Target, a DUF192 domain-containing protein from Dokdonia: MSNLIQVKNLPFATIEFYKTFIICKMKEGIVLDIKKTIDLHEHSRSFYNGLKYGFIFDRTVDFTIDPIVYMKCPYYPDINALHIVADKITTKKVIHFEQNFTKYPIKLFKTLDNAITAIKEVEFGAKSTYIESGASSAIK

Starting design, a 72-residue minibinder: MSDEERVKKFKKLARQLIEDYKKSGLVDPEVDKAVSKIEKALEKFSEKEWLKHEEKIAQELYKIHKKLVENQ

Folding the sequences together gives this model.
Amino acid sequence: MSNLIQVKNLPFATIEFYKTFIICKMKEGIVLDIKKTIDLHEHSRSFYNGLKYGFIFDRTVDFTIDPIVYMKCPYYPDINALHIVADKITTKKVIHFEQNFTKYPIKLFKTLDNAITAIKEVEFGAKSTYIESGASSAIK
Amino acid sequence: MSDEERVKKFKKLARQLIEDYKKSGLVDPEVDKAVSKIEKALEKFSEKEWLKHEEKIAQELYKIHKKLVENQ
């Protein structure tokens, strides 16, 4: 097992921080909305201090993601990989639906160990390219 | 992907989800309302109007999808 550095417990999730990636474990039954996503991102961004990091999303428990999270996620510049761990067929069907709303490549893994092995191959050290200048797009 | 292609893809997804819901035999007033809103958008919205309301349409589509997944 890789070296776990820190654990942060949020009301809706646990974030496990490793040297080059996080593992995010949502609580069962949670609806991940944009507000919760911002909260999670701020903790992760603070930990890596402007460097890109790998994001492993553990979806072996049932929770819901508002599709707006995938459509408007401003945090893709902060990550260098998005791996999802899912072992149930119903969860995989949900992820296939959600992929229609995301522009960031997703890699699916059946086990956490496989997701970790793969994300360790991703190069670490690149700076985040997140720029807030795009936040003021035209109002609908 | 162009805006035109994105709208085509979302409309195809919307039609498939509505069809799946109608075939399911499920009855849910909130989902029935979401279906009605999406059907009106599919019929009446230009490409520009669809893009303008895309976030709301996605949220309505999600209601249908969630109901289908919960009942599998």

The site on the target includes P67, I68, Y70, M71, T90, K93, V94, F97, N100 and F101 in helices, and T64, I65, D66, K72 and K103 in loops. The structures and effects below are unverified predictions from a structural model, not measurements. Every replacement is made in the binder, and each mutant is compared with the parent sequence, meaning the best design so far.

## Mutant 1: E55->V

E55 sits in the binder's helix 3. It has no contacts to describe, because the model cannot place the starting design reliably. With E55->V, predicted affinity for the target rises sharply. The binder now docks, with V55 against the target's I68, M71 and K72. That largely hydrophobic patch probably suits valine better than a carboxylate, which is costly to bury. V55 is carried forward.

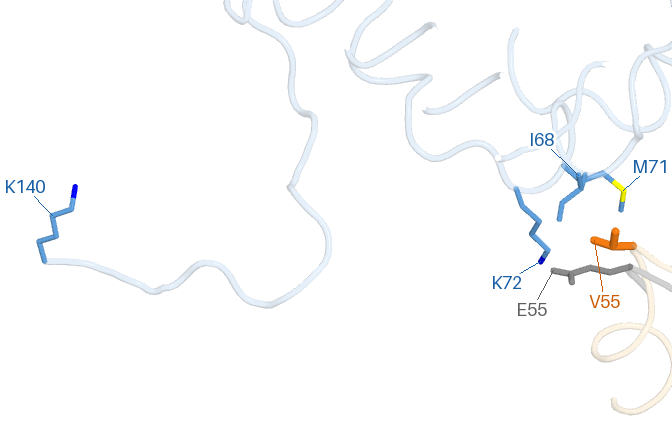
E55->V beside target I68, M71 and K72, with the old side chain gray, the new one orange and target residues blue. Here and below, any dashes link polar atoms that lie close in one sampled model; the text goes by what most predictions agree on, which may be fewer bonds.

## Mutant 2: V69->K

V69, farther along helix 3, rests against the target's T90. The model's verdict on V69->K is severely impaired binding. No dependable binding mode remains. A long, positive side chain may be unwelcome so near the target's K93. I keep the parent sequence.

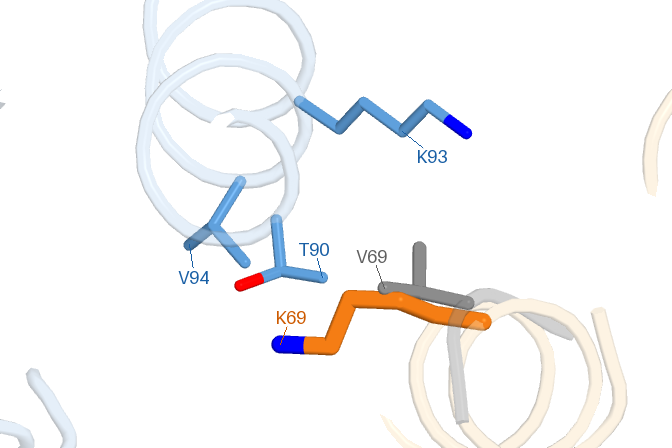
V69->K near target T90, K93 and V94.

## Mutant 3: L61->Y and V69->N

In helix 3, L61 contacts the target's F97 and V69 its T90. Relative to the parent sequence, L61->Y with V69->N greatly weakens the predicted association. The binder's placement becomes uncertain. Tyrosine could crowd F97, and asparagine makes a nonpolar contact polar, but the two effects cannot be separated. Both are dropped.

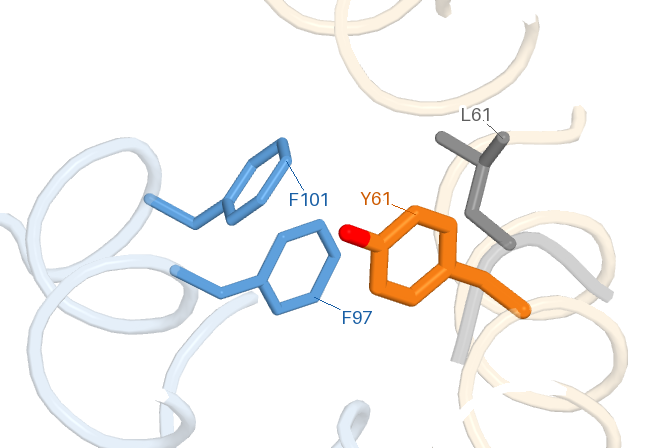
L61->Y near target F97 and F101.

## Mutant 4: Y62->D and V69->A

Y62 in helix 3 lies against the target's P67 and F97, while V69 meets its T90. After Y62->D and V69->A, modelled binding deteriorates. D62 still reaches P67 and F97, but A69 only grazes T90 and K93. The cost could come from a charge beside hydrophobic rings, from the smaller side chain at 69, or from both. The parent sequence stays.

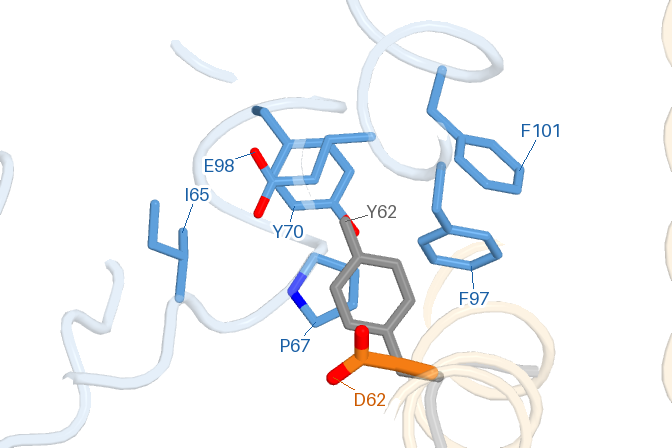
Y62->D with target P67, Y70, F97 and E98.

## Mutant 5: Q59->F and L61->V

Q59 in helix 3 hydrogen-bonds to the target's D66 and touches its P67, and L61 contacts its F97. I'd call Q59->F with L61->V a heavy loser for predicted binding. The model no longer settles on a complex. Phenylalanine cannot replace the hydrogen bond, and valine has less reach than leucine, so either could be responsible. Neither is kept.

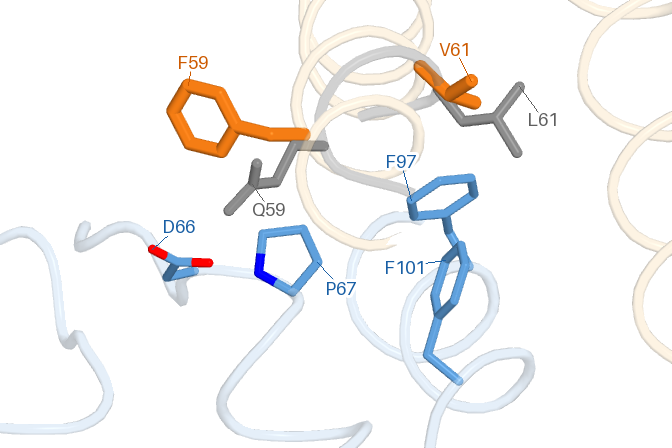
Q59->F and L61->V near target D66, P67, F97 and F101.

## Mutant 6: A58->G and Y62->F

A58 in helix 3 nestles against the target's M71 and F101, a turn away from Y62 on its P67 and F97. With A58->G and Y62->F under evaluation, the result is a far looser predicted binder. It has no reliable docking position. I suspect glycine, which removes a packing methyl and destabilizes helices, though the lost tyrosine hydroxyl may also matter. The pair is discarded.

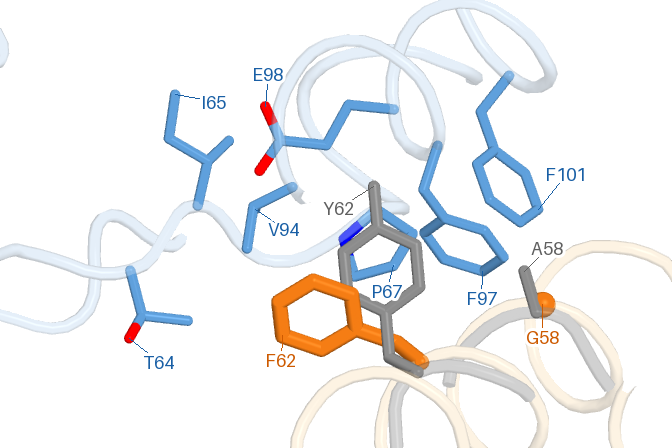
Y62->F and A58->G near target P67, V94, F97 and F101.

## Mutant 7: L61->I

Here L61, which leans on the target's F97, changes alone. With L61->I, computed affinity falls. I61 still touches F97, so the contacts don't explain the drop. Isoleucine's branch near the backbone may fit this helical position less well. Leucine stays.

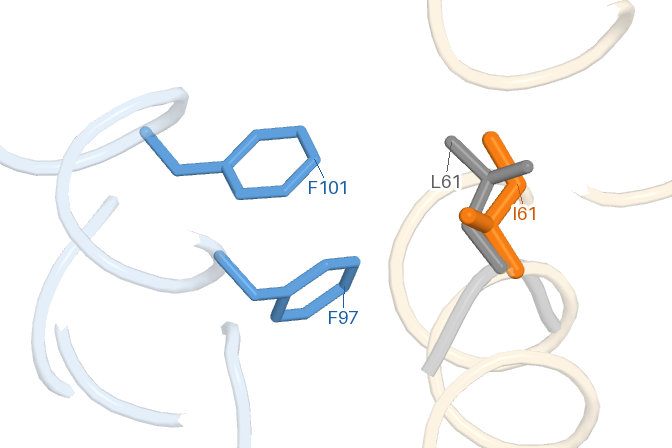
L61->I beside target F97 and F101.

## Mutant 8: Q59->E

This replacement puts an acid in place of Q59, the partner of the target's D66 and P67. The model reports badly impaired binding for Q59->E. The docked arrangement is no longer trustworthy. Since the shape hardly changes, the likely cause is a hydrogen-bond donor becoming a negative charge next to D66. The parent sequence stands.

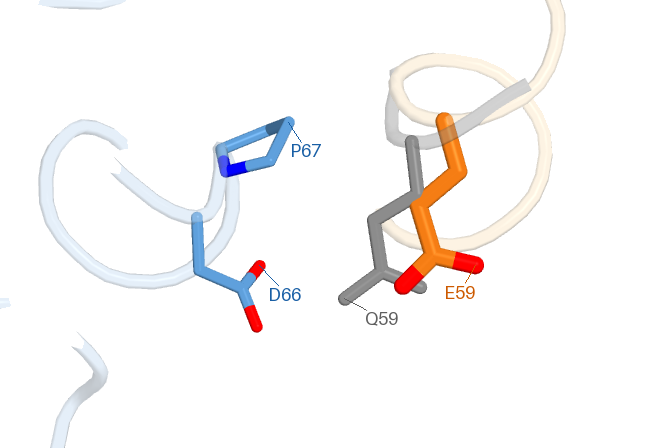
Q59->E next to target D66 and P67.

## Mutant 9: L13->E and Q59->H

L13, in helix 1, touches the target's F97, N100 and F101, while Q59 bonds to its D66. Compared with the parent sequence, L13->E with Q59->H weakens the predicted association drastically. No clear complex emerges. Glutamate is a poor partner for phenylalanines, and histidine may miss the geometry needed for D66, although neither is tested alone. Both are rejected.

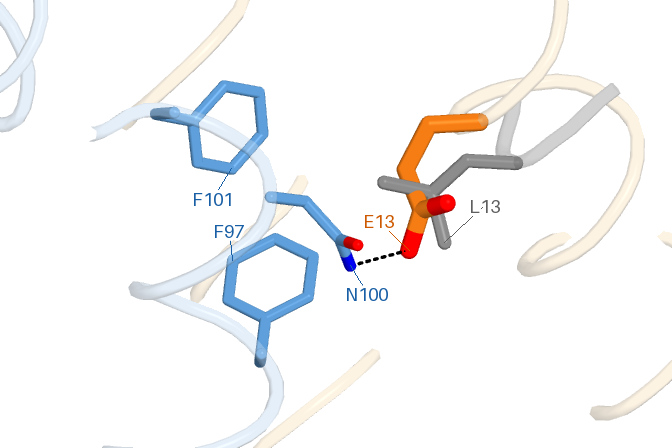
L13->E near target F97, N100 and F101.

## Mutant 10: L13->M and A58->R

Both original residues contact the target's F101, with L13 also reaching F97 and N100, and A58 reaching M71. Predicted binding after L13->M and A58->R deteriorates steeply. The model cannot position this mutant with confidence. Methionine is a mild change, so my guess is that arginine overfills alanine's space. Neither goes forward.

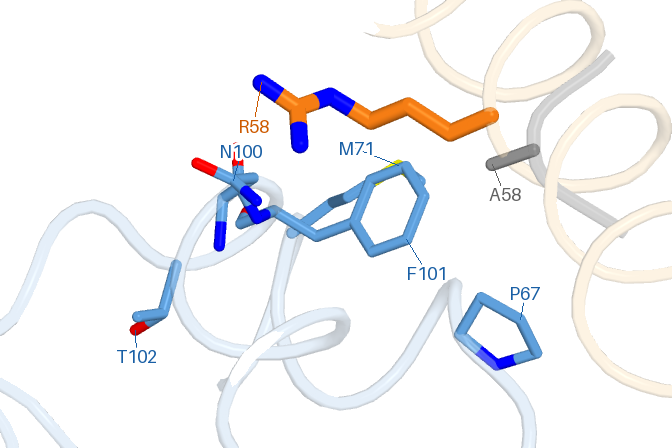
A58->R among target P67, M71, N100 and F101.

## Mutant 11: L13->Y and Y62->V

These replacements alter L13, on the target's F97, N100 and F101, and Y62, on its P67 and F97. I'd call L13->Y with Y62->V roughly neutral for predicted binding.

The binder shifts, leaving Y13 on F97 and V62 on P67. Binder M1 and R6 gain contact with target N100, and R6 also meets F101 while moving away from K103. Binder L17 loses target F97, and E54 loses M71. The gains and losses seem to cancel, and the parent sequence stays.

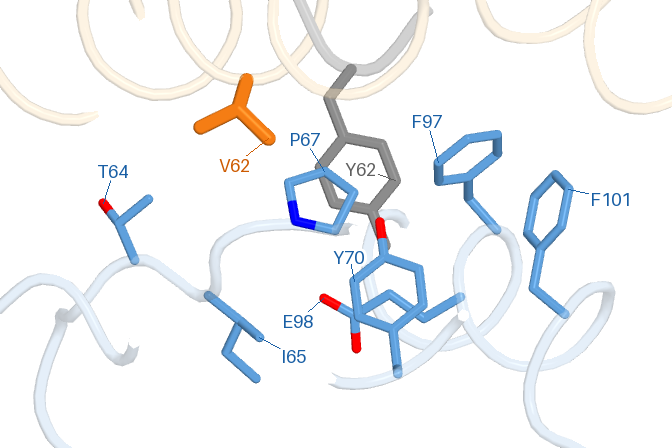
Y62->V with target P67, Y70, F97 and F101.

## Mutant 12: L13->R and Q59->Y

The same L13, beside the target's phenylalanines, now changes along with Q59, beside its D66 and P67. Evaluating L13->R with Q59->Y gives a much looser binder in the model. Its position on the target is unresolved. A charge against the aromatic patch or a bulky ring against D66 could each account for that. Both are left behind.

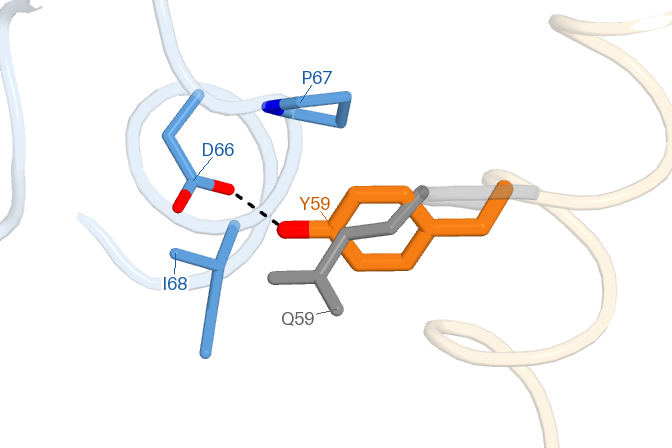
Q59->Y near target D66, P67 and I68.

## Mutant 13: R6->I and L61->P

R6 in helix 1 sits near the like charge of the target's K103, and L61 contacts its F97. With R6->I and L61->P, expected affinity plunges. There is no convincing docked structure. Proline probably disrupts helix 3, masking any benefit from removing the repulsion. The parent sequence is retained.

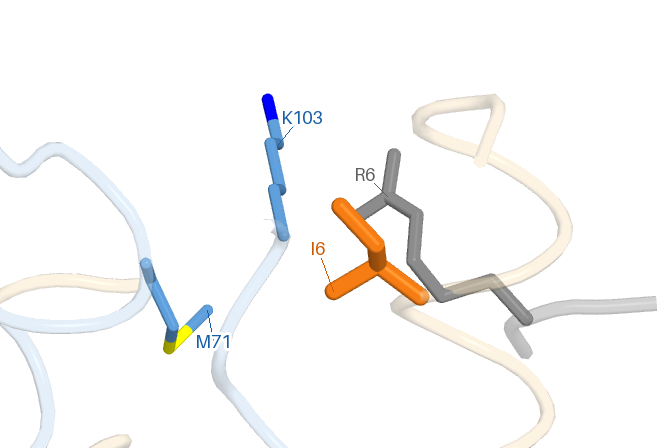
R6->I near target M71 and K103.

## Mutant 14: Q59->R and H65->Y

Q59 hydrogen-bonds to the target's D66 and touches its P67, while H65 in helix 3 lies against its V94 and F97. The model shows greatly improved binding for Q59->R with H65->Y.

R59 forms a salt bridge with D66 and keeps P67. Y65 presses against target K93 and F97 and hydrogen-bonds to the K93 backbone. Binder Y62 trades target P67 for V94, and V69 gains K93, while L13 loses F97 and A58 loses F101.

A positive charge facing D66 makes sense given Q59->E, but the tyrosine's new bond could matter just as much. Both replacements enter the parent sequence.

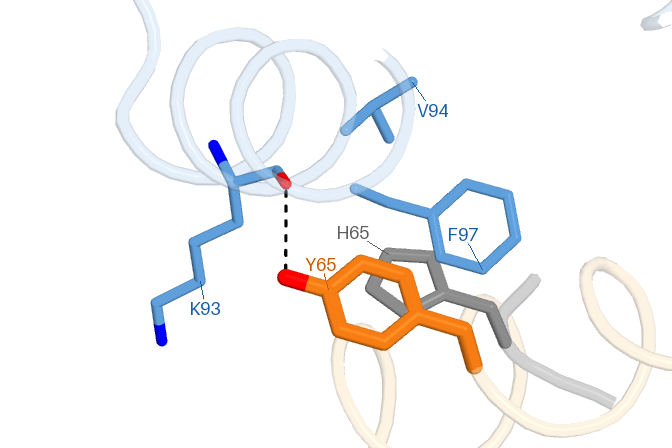
H65->Y against target K93, V94 and F97.

## Mutant 15: A58->S and Y65->E

A58 now touches the target's M71, and Y65 engages its K93 and F97. Against the new parent sequence, A58->S with Y65->E weakens the modelled association by a wide margin.

S58 contacts P67 and M71, whereas E65 keeps only F97, losing the backbone bond and packing at K93. Binder L13 regains target F97, but Y62 loses V94. Losing tyrosine's ring and donor hydroxyl looks costly, though serine may contribute. Neither is adopted.

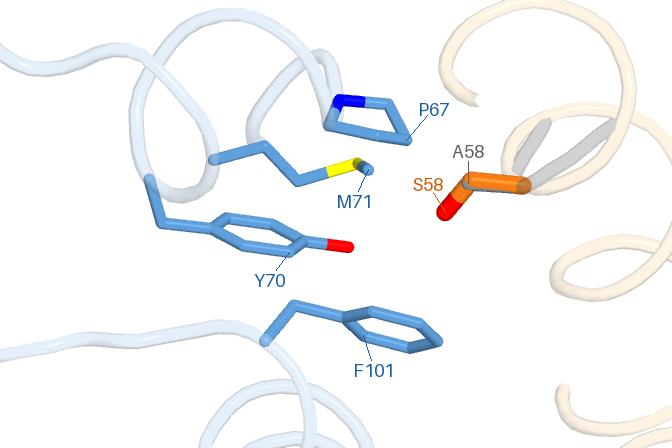
A58->S near target P67, Y70, M71 and F101.

## Mutant 16: R6->A and Y62->N

R6 is still close to the target's K103, and Y62 covers its V94 and F97. Following R6->A and Y62->N, computed binding deteriorates severely. A6 makes no lasting contact, N62 only brushes P67 and F97, and binder L61 loses F97. Thinner packing around F97 plausibly outweighs any relief of charge repulsion. The parent sequence is unchanged.

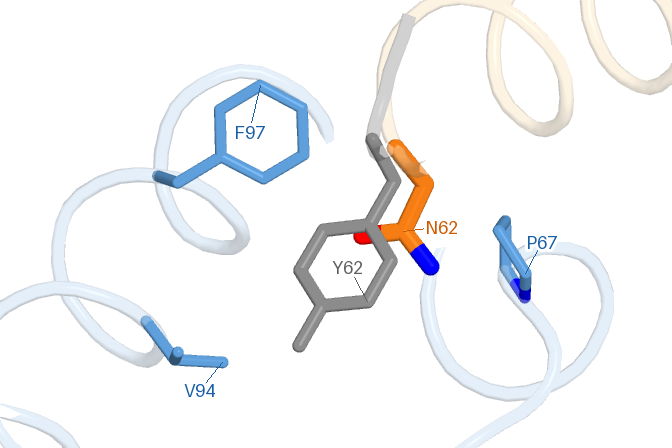
Y62->N near target P67, V94 and F97.

## Mutant 17: E54->A and Q72->A

E54 in helix 3 lies against the target's M71 and K72, forming a salt bridge with the lysine. The binder's terminal Q72 just skims target K93. I'd call E54->A with Q72->A a loser for predicted binding.

A54 has only a faint contact with M71, while A72 skims K93 as before. Binder A58 gains target F101 and Y62 gains T64, apparently too little to offset the lost salt bridge and packing. Both original residues stay.

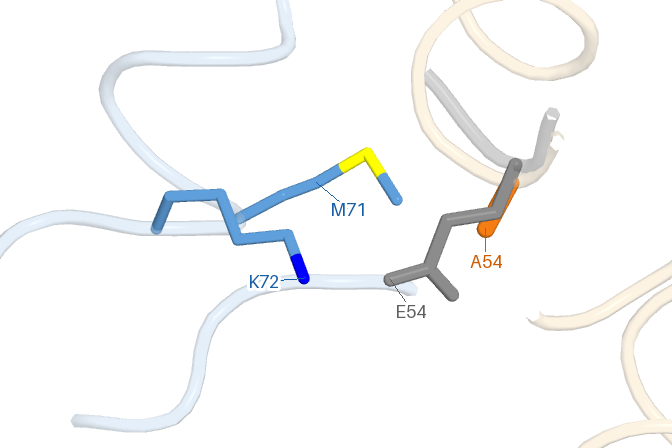
E54->A beside target M71 and K72.

## Mutant 18: Y62->Q and V69->L

Y62 contacts the target's V94 and F97, and V69 its T90 and K93. With Y62->Q and V69->L under evaluation, the result is a tighter predicted binder.

Q62 hydrogen-bonds to the backbone of target I65 and touches P67 and F97, while L69 rests on K93. Binder A58 gains target P67, Y65 gains V94, and K66 hydrogen-bonds to T64. Binder R6 also moves clear of K103.

Glutamine may reach a backbone partner that the shorter aspartate and asparagine miss, and leucine suits the nonpolar stem of K93. The credit cannot be divided, and both are carried forward.

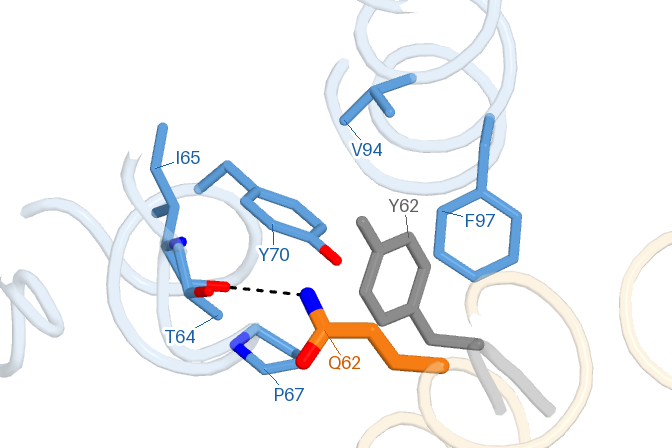
Y62->Q with target T64, I65, P67 and F97.

## Mutant 19: V55->W and Q62->W

V55 fits against the target's I68, M71 and K72, while Q62 bonds to its I65 backbone and contacts P67 and F97. With V55->W and Q62->W, predicted affinity drops sharply. The model loses any definite placement. Tryptophan may be too large at either position, and it removes glutamine's amide. Neither is kept.

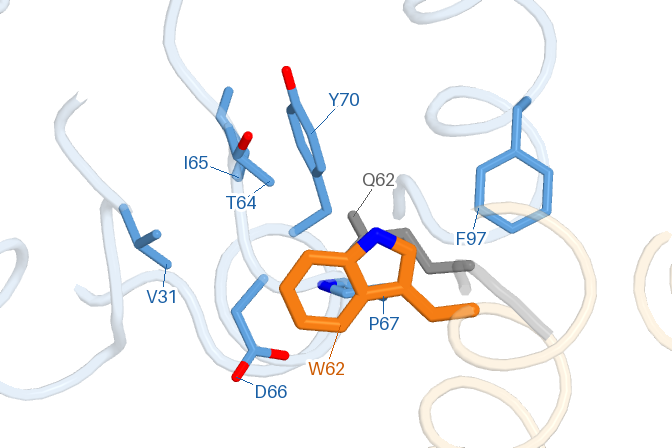
Q62->W near target I65, D66, P67 and F97.

## What this target wants

The best design is mutant 18, carrying E55->V, Q59->R, Y62->Q, H65->Y and V69->L. It has a confidently modelled interface and far better predicted binding than the start.

Final sequence: MSDEERVKKFKKLARQLIEDYKKSGLVDPEVDKAVSKIEKALEKFSEKEWLKHEVKIARELQKIYKKLLENQ

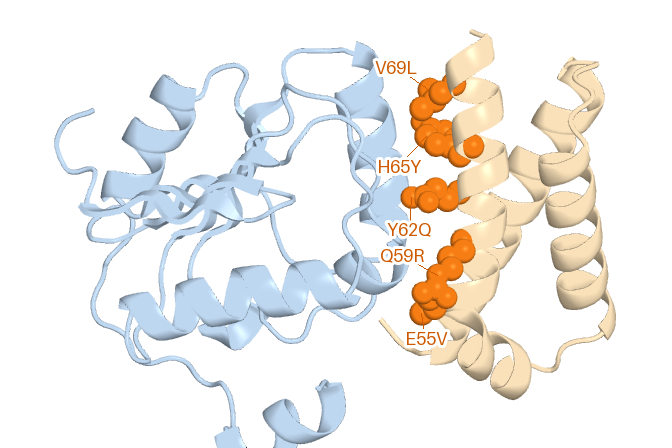
The final complex, with the target pale blue, the binder pale orange and side chains that differ from the start as orange spheres.

The predictions favor an interface carried by the binder's helix 3, with compact nonpolar residues at its center: valine at 55 for target I68 and M71, alanine at 58 for P67 and M71, and leucine at 61 for F97. Leucine at 69 covers target K93, and helix 1 adds F10, L13 and L17 over target F97 and F101.

Around that core, they favor matched polar partners: binder E54 for target K72, R59 for D66, Q62 for the I65 backbone and Y65 for the K93 backbone. Binder K66 and Q72 add hydrogen bonds to target T64 and K93.

The clearest things to avoid are an acid at 55 or 59, lysine at 69 and isoleucine at 61. Paired replacements argue less directly against charges at 13, rings at 59, tryptophan at 55 or 62, stripping the side chains at 54 or 65, and glycine or proline within helix 3.